# Fitting a minibinder to a GNAT acetyltransferase

A site that mixes β-strand backbone, oily side chains and charged groups poses a chemical problem: how can a binder cover the nonpolar surface without cutting polar groups off from water and leaving them unpaired? Here a 93-residue minibinder faces such a site on an acetyltransferase (GNAT) family protein from Geosporobacter subterraneus.

Target sequence, possibly a single domain: MVGIISYKVENDVLDMHRVAVHPLYFRRGIAEKLIHYIEEDNNRLTKAIVATGRGNKPAENLYLKNGYHKTKDLEIAKGVYITKFEKNLQHKACDEKRI

Starting binder: GKSLKEEMIEFILKVMEVDKKWILNAPVVIDEKGKIIKAKPSKKISKEIEKKLNKKYIELIKRWQKEGEPPDVFALSYKPDPNSKIDGIVLLQ

Structure prediction before any mutation:
């Protein structure tokens, strides 16, 4: 096992809780592959959400590259900030409007 | 002591060990050959274990943000159970 993703489904939302990759397998697209898999497995849901520590440019770029957009920064403890991201998963609904 | 990078790597390995045993939902894992495997649902994570992971996670991010240089080598999104009021965080790709 070189990567794992843990998530929850609530209120039609795919909520990614933990994405972890074995250190010897970093920078091989493993996190991206896991994220794509759970998005497709849950493509009936309206959106996906995730967060990362503010200033974590590699993680921010990963989410932006994969169709996520930043929603807000949040202070989760004194002096500790995260940045939240989300992605619309309703591709089929959008395609139906394009007739 | 250990560097921030070393502590973050150790934390990633600990999270992977914990999530394999104690999941809120069925985890999705990938093996060395690139095969994706959906794990079976397991028992809810221990609140004590979740608390320790949350505390360590906050400590690492606080040091990272205080030192002014984000780690460039791992992605970890971590959201604790609803009772902890802490959202998940991805640190590396």
């Amino acid at each position: 096992m070189v990567g794992i993703i843990s998530y929850k489904v609530e209120n039609d939302v795919l909520d990614m809780h933990r994405v972890a990759v074995h250190p010897l397998y970093f920078r091989r697209g493993i996190a991206e592959k896991l994220i794509h898999y759970i998005e497709e497995d849950n493509n009936r849901l309206t959106k996906a959400i995730v967060a990362t520590g503010r200033g974590n440019k590699p993680a921010e770029n990963l989410y932006l590259k994969n169709g996520y957009h930043k929603t807000k920064d949040l202070e989760i403890a004194k002096g500790v900030y995260i940045t939240k991201f989300e992605k619309n998963l309703q591709h089929k609904a959008c395609d139906e409007k394009r007739i | 002591g250990k560097s921030l990078k070393e502590e973050m790597i150790e934390f990633i390995l600990k999270v992977m060990e914990v999530d394999k045993k104690w999941i809120l939902n069925a985890p999705v894992v990938i093996d060395e050959k690139g095969k994706i495997i959906k794990a079976k649902p397991s028992k809810k994570i221990s609140k004590e274990i979740e608390k320790k992971l949350n505390k360590k996670y906050i400590e690492l991010i606080k040091r990272w943000q205080k030192e002014g240089e984000p780690p460039d080598v791992f992605a970890l999104s971590y959201k604790p159970d609803p009772n902890s009021k802490i959202d998940g965080i991805v640190l590396l790709q």

All structures are computer models, and every binding effect is predicted from them rather than measured. Each round mutates the binder and compares it with the baseline, the best design so far.

## The loops and second helix

Problem: What is the verdict on p.Asp19Glu, p.Ala75Phe and p.Leu91Asn: help, hindrance or neither?

Solution: A predicted help, and the trio enters the baseline. In a binder loop, Phe75 reaches target Pro58 and Leu62, plausibly covering nonpolar surface that alanine cannot. Glu19, in the first helix, keeps the hydrogen bond to target Ser6 and salt bridge to Arg18, while position 91 loses its backbone bond to target Asn56. No mutation can claim sole credit.

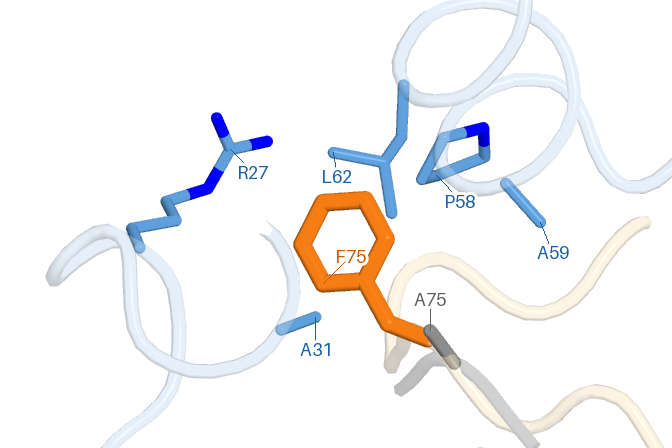
The site of p.Ala75Phe, with the old side chain gray, the new one orange and target residues, including Pro58 and Leu62, blue. The close-ups each come from a single predicted structure, whose polar contacts are dashed; the text counts only contacts that most of the models share.

Problem: Do p.Val28Met and p.Ile58Leu reduce affinity?

Solution: No, predicted affinity stays about level, and the baseline stands. Binder loop position 28 loses its backbone pairing with target Ile5 and its hold on Tyr37 and Ile38. In the second helix, Leu58 meets target Ile76 and Val80 just as isoleucine does. A new salt bridge from binder Glu50 to target Arg18 may offset the loss.

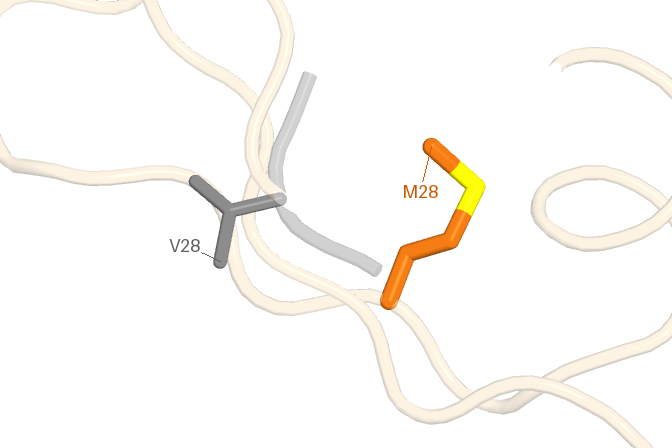
The site of p.Val28Met, with the old binder laid onto the new pose and no target residue near enough to draw.

Problem: Are p.Val28Trp and p.Ile58Asn an upgrade?

Solution: No, more of a predicted sidegrade, and neither is kept. The binder shifts, its Trp28 finds no lasting partner, and its Asn58 retains target Val80 but not Ile76. The original contacts at both positions appear replaceable.

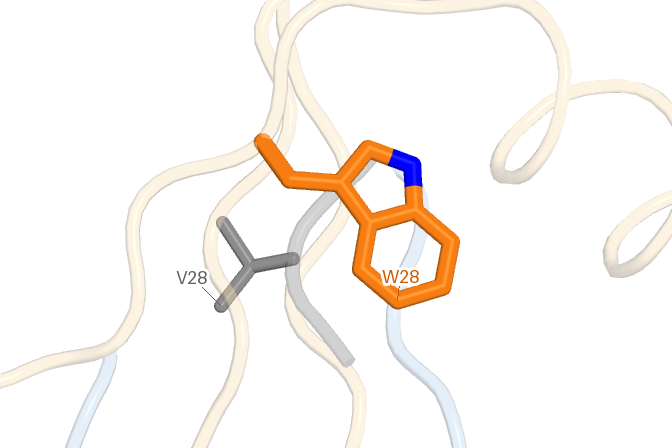
The site of p.Val28Trp, with the old binder overlaid on the new pose and no target residue within drawing range.

Problem: Do p.Pro27Phe and p.Gln65Ile make the association less stable?

Solution: Yes, it is predicted to be less stable, so both are dropped. The binder's Phe27 adds target Ser6 to its contact with Ile4, but gives up proline's rigidity. In the second helix, Ile65 cannot make glutamine's hydrogen bonds to the backbone of target Arg54 and Tyr81. Either cost could explain the decline.

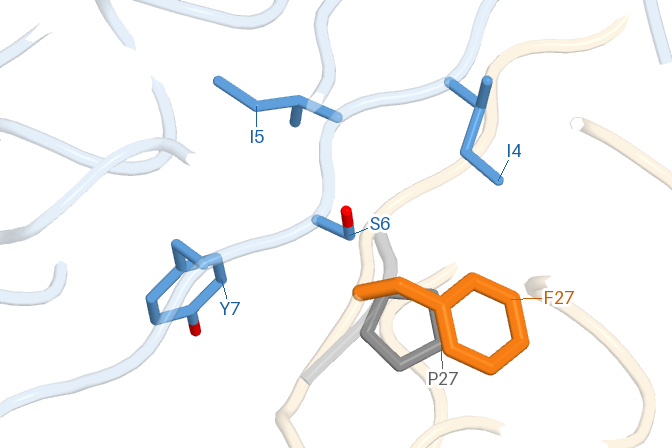
The site of p.Pro27Phe beside target Ile4, Ile5, Ser6 and Tyr7.

## The second strand and first helix

Problem: Do p.Ile61Leu, p.Ser77Gly and p.Ile86Pro help, hinder or do neither?

Solution: They help in the prediction, and all are carried forward. The binder's helical Leu61 adds target Gly53 to its Val80 contact, and loop residue Pro86 newly reaches target Val13 and Asp15. In the second strand, Gly77 gives up serine's hydrogen bond to target Tyr63 but keeps the backbone pairing with Val19, suggesting that the side chain is dispensable.

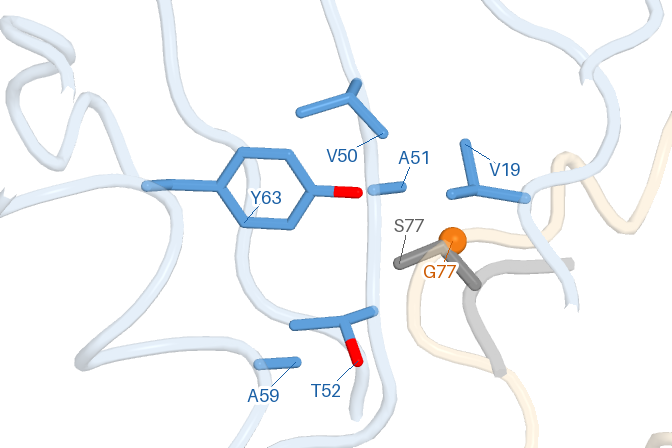
The site of p.Ser77Gly among target residues including Val19, Ala51 and Tyr63.

Problem: Do p.Leu13Ala, p.Ala26Ser and p.Leu76Lys lower affinity?

Solution: Yes, predicted affinity falls sharply, and the set is discarded. The binder's Leu76 pairs with the backbone of target Val19 and nestles among Val19, Phe26, Ala59 and Leu62. In the shifted complex, Lys76 meets only target Arg27, probably because a charge suits that oily pocket poorly. Binder Ala13 also loses target His22 and Pro23, while Ser26 touches target Tyr7.

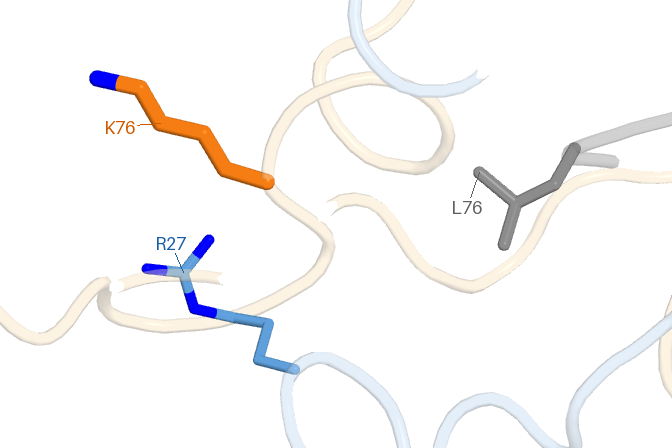
The site of p.Leu76Lys near target Arg27, with the old binder laid onto the new pose.

Problem: Are p.Ile9Asn and p.Asn91Leu an upgrade?

Solution: Yes, a predicted upgrade, and both join the baseline. In the first helix, Asn9 touches target Pro23 as isoleucine does, and third-strand position 91 has no steady partner before or after. Binder Val73 gains target Phe26, but contacts at the mutated positions do not explain the improvement.

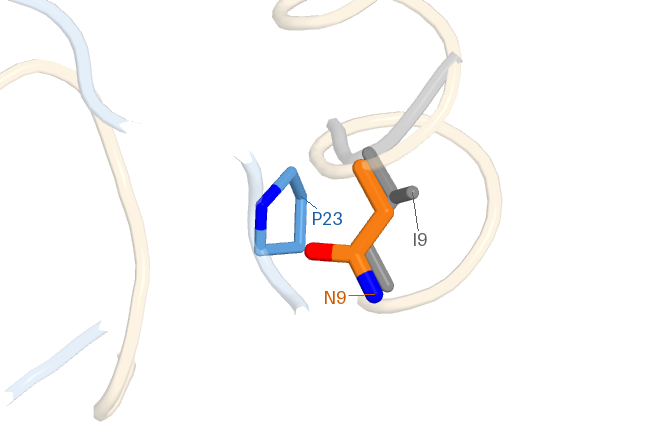
The site of p.Ile9Asn next to target Pro23.

Problem: Do p.Asn25Lys and p.Leu76Val destabilize the association?

Solution: Yes, the modelled association is far less stable, so the baseline stays. The binder's Val76 loses leucine's pocket and its backbone pairing with target Val19. Loop residue Lys25 loses asparagine's hydrogen bond to target His17 and most of its contact with Ser6, Tyr7 and Lys8. With both lysine and valine faring badly, position 76 seems to need leucine's reach as well as its oiliness, though neither is tested alone.

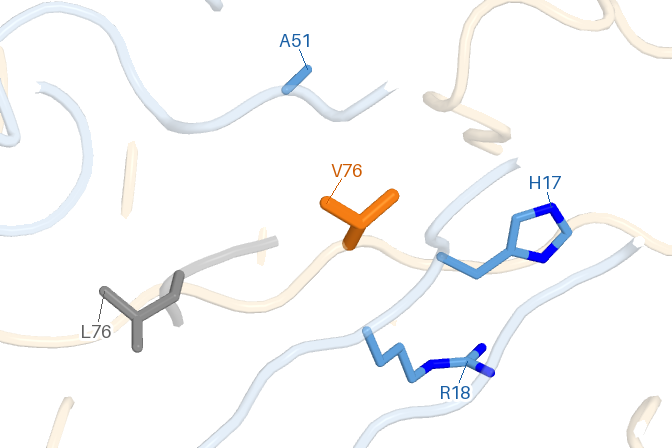
The site of p.Leu76Val near target His17, Arg18 and Ala51, with the old binder overlaid on the new pose.

## The loops and the target's arginines

Problem: What is your verdict on p.Ile30Ala: help, hindrance or neither?

Solution: Neither, really, according to the prediction, and it is not adopted. The binder's loop residue loses side-chain contact with target Val2 and Lys33 but still pairs with the backbone of Val2 and Gly3. Such bonds need no large side chain, which may explain the tolerance.

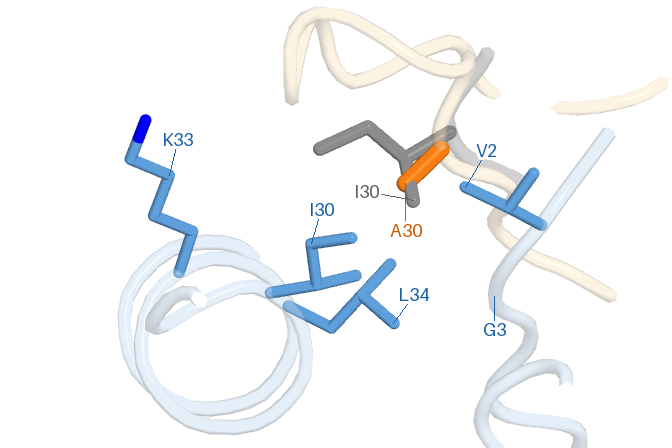
The site of p.Ile30Ala beside target Val2, Gly3, Lys33 and Leu34.

Problem: Do p.Lys20Arg, p.Ile58Glu and p.Phe74Met reduce affinity?

Solution: Yes, computed affinity drops steeply, and none is kept. The binder's Arg20 still meets target Met1, and its Met74 gains target Pro58. Glu58, however, largely withdraws from target Ile76 and Val80. Since leucine and neutral asparagine are tolerated there, a charge beside this nonpolar patch is a plausible, unproven cause.

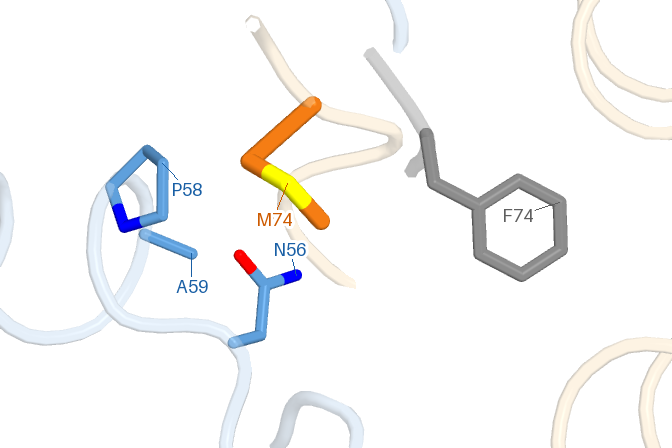
The site of p.Phe74Met near target Asn56, Pro58 and Ala59.

Problem: Is p.Tyr78Phe an upgrade?

Solution: Yes, a predicted upgrade, and this single mutation makes the new baseline. Either second-strand ring lies against target Arg18, with the backbone bonded to Ala51. Removing the hydroxyl may spare the cost of burying an unpaired polar group. The binder also shifts and its Asp87 gains backbone pairing with target Tyr7, so the benefit could be indirect.

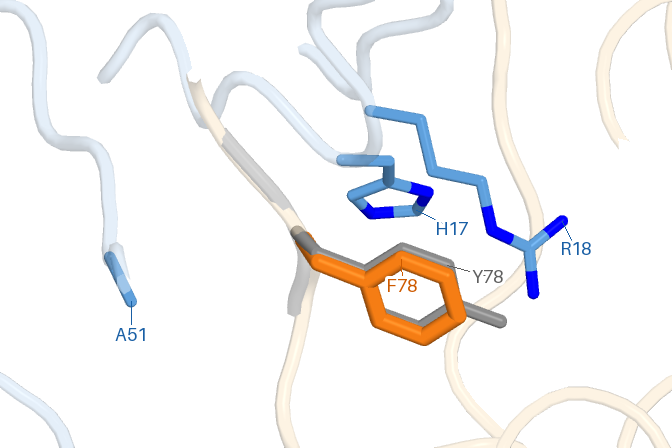
The site of p.Tyr78Phe with target His17, Arg18 and Ala51.

Problem: Do p.Asp72Asn and p.Val73Ile make the association less stable?

Solution: Yes, predicted stability declines, and the pair is dropped. Uncharged Asn72 cannot keep the binder loop's salt bridge to target Arg27, whereas Ile73 preserves the contact with target Phe26. The binder also shifts, but the lost charge pair is the likelier cause.

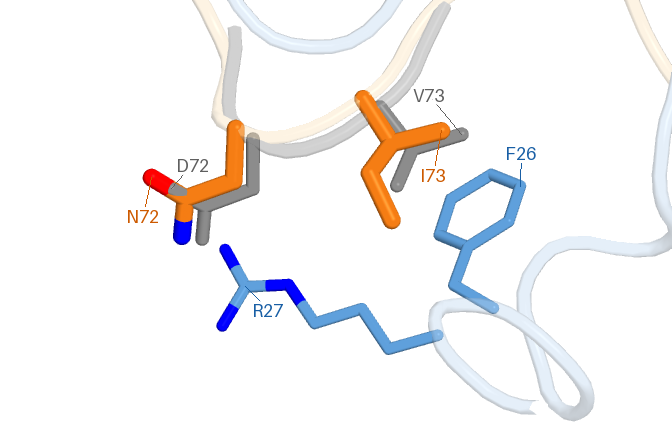
The sites of p.Asp72Asn and p.Val73Ile beside target Phe26 and Arg27.

Problem: Are p.Val29Thr and p.Glu50Leu a help, a hindrance or neither?

Solution: A predicted help, and both are carried forward. Binder loop position 29 has no steady partner either way. In the second helix, Leu50 gives up the salt bridge to target Arg18 and only grazes it, so that bridge appears unnecessary. Binder Lys38 and Pro86 gain target Tyr37 and Tyr7, respectively, but the contacts offer no clear explanation.

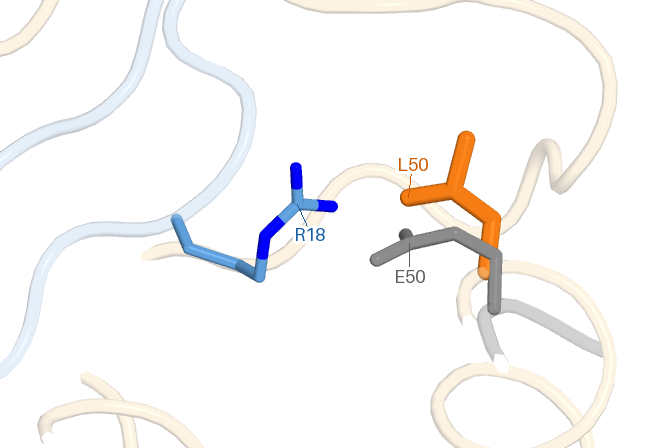
The site of p.Glu50Leu near target Arg18.

## The central sheet and the Phe26 patch

Problem: Do p.Ile58Phe and p.Gly77Trp lower affinity?

Solution: Yes, predicted affinity falls a long way, and the baseline stands. The binder's Trp77 adds contacts with target His17, Val50, Ala51 and Ile82, but the binder shifts and its Met16 loses target Ile4, Ala20 and Val21. Binder Phe58 keeps target Ile76 and loses Val80. A bulky ring where serine and glycine both fit may pry the interface out of place.

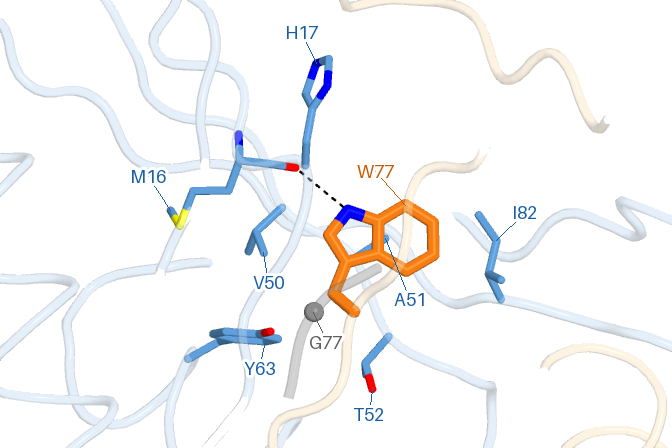
The site of p.Gly77Trp among target residues including His17, Val50, Ala51 and Ile82.

Problem: Are p.Met16Ala, p.Gly88Phe and p.Ile89Val an upgrade?

Solution: No, a predicted sidegrade, and they are left out. In the first helix, Ala16 forfeits methionine's broad contact with target Met1 through Ile4 and Ala20 through His22. In the third strand, Phe88 adds side-chain contact with target Tyr7, while Val89 keeps target Ile4 but loses Ser6. Gains may cancel losses, or Met16 may matter less than its contacts suggest.

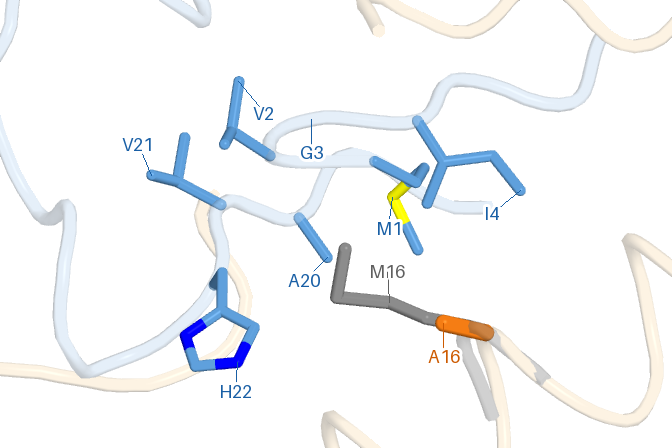
The site of p.Met16Ala facing target residues including Met1, Ile4, Ala20 and His22.

Problem: Does p.Val73Ile alone make the association less stable?

Solution: No, predicted stability is about the same, and valine stays. The binder's Ile73 keeps target Phe26 and adds Arg27 and Pro58, but loses a backbone bond to Asn56. This points to p.Asp72Asn as the cause of the earlier pair's decline, although the baseline has since changed.

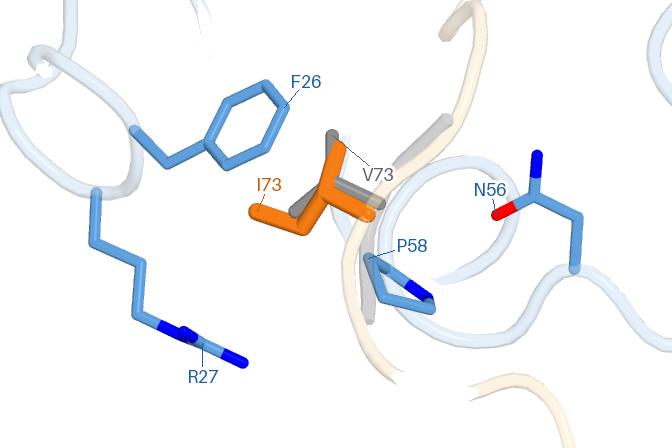
The site of p.Val73Ile with target Phe26, Arg27, Asn56 and Pro58.

Problem: What is the verdict on p.Tyr57Arg, p.Val73Phe and p.Lys85Asp: help, hindrance or neither?

Solution: A large predicted hindrance, so none is kept. In the second helix, Arg57 loses tyrosine's hydrogen bond to the backbone of target Gly53. Binder Phe73 retains target Phe26 but loses the Asn56 bond, as the tolerated isoleucine does, and loop residue Asp85 has no steady partner. The binder shifts, and the blame cannot be assigned to one mutation.

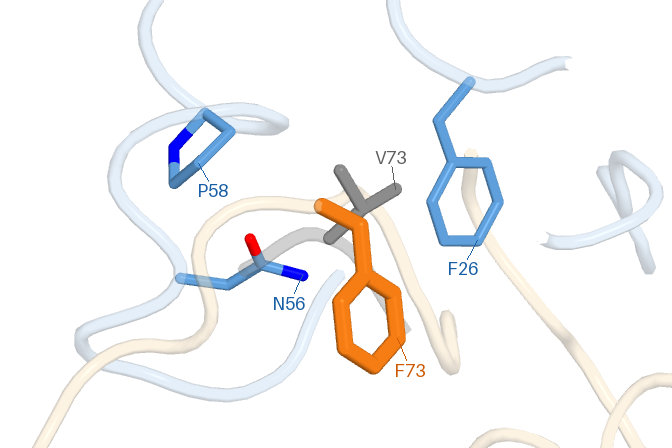
The site of p.Val73Phe near target Phe26, Asn56 and Pro58.

## What this target wants

The best design is the baseline set by p.Val29Thr and p.Glu50Leu. It is predicted to bind far better than the start, with a confidently modelled interface. It also carries p.Ile9Asn, p.Asp19Glu, p.Ile61Leu, p.Ala75Phe, p.Ser77Gly, p.Tyr78Phe and p.Ile86Pro, while position 91 is leucine again.

Final binder: GKSLKEEMNEFILKVMEVEKKWILNAPVTIDEKGKIIKAKPSKKISKEILKKLNKKYIELLKRWQKEGEPPDVFFLGFKPDPNSKPDGIVLLQ

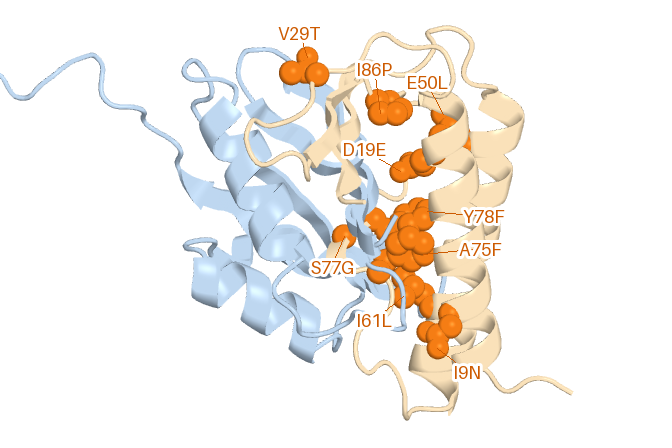
The final complex, with the target pale blue, the binder pale orange and side chains that differ from the start as orange spheres.

The predictions favor a binder that pairs with the target's backbone in two places. Binder residues 76 to 79 bond to target His17, Val19 and Ala51. Binder residues 87 to 92 follow target Val2 through Tyr7, taking over from the starting loop at 28 to 30.

At the binder's centre they favor leucine at 76 for the pocket of target Val19, Ala59 and Leu62, a small residue at 77, and phenylalanine at 78 against target Arg18. Around these, they favor an acid at 72 for target Arg27, valine or isoleucine at 73 for target Phe26, an uncharged residue at 58, and Tyr57 and Gln65 as hydrogen-bond donors to the target's backbone. Most of these preferences are inferred from grouped mutations.

The changes they suggest avoiding are a charged or shortened side chain at 76, bulk at 77, a charge at 58 and loss of the acid at 72.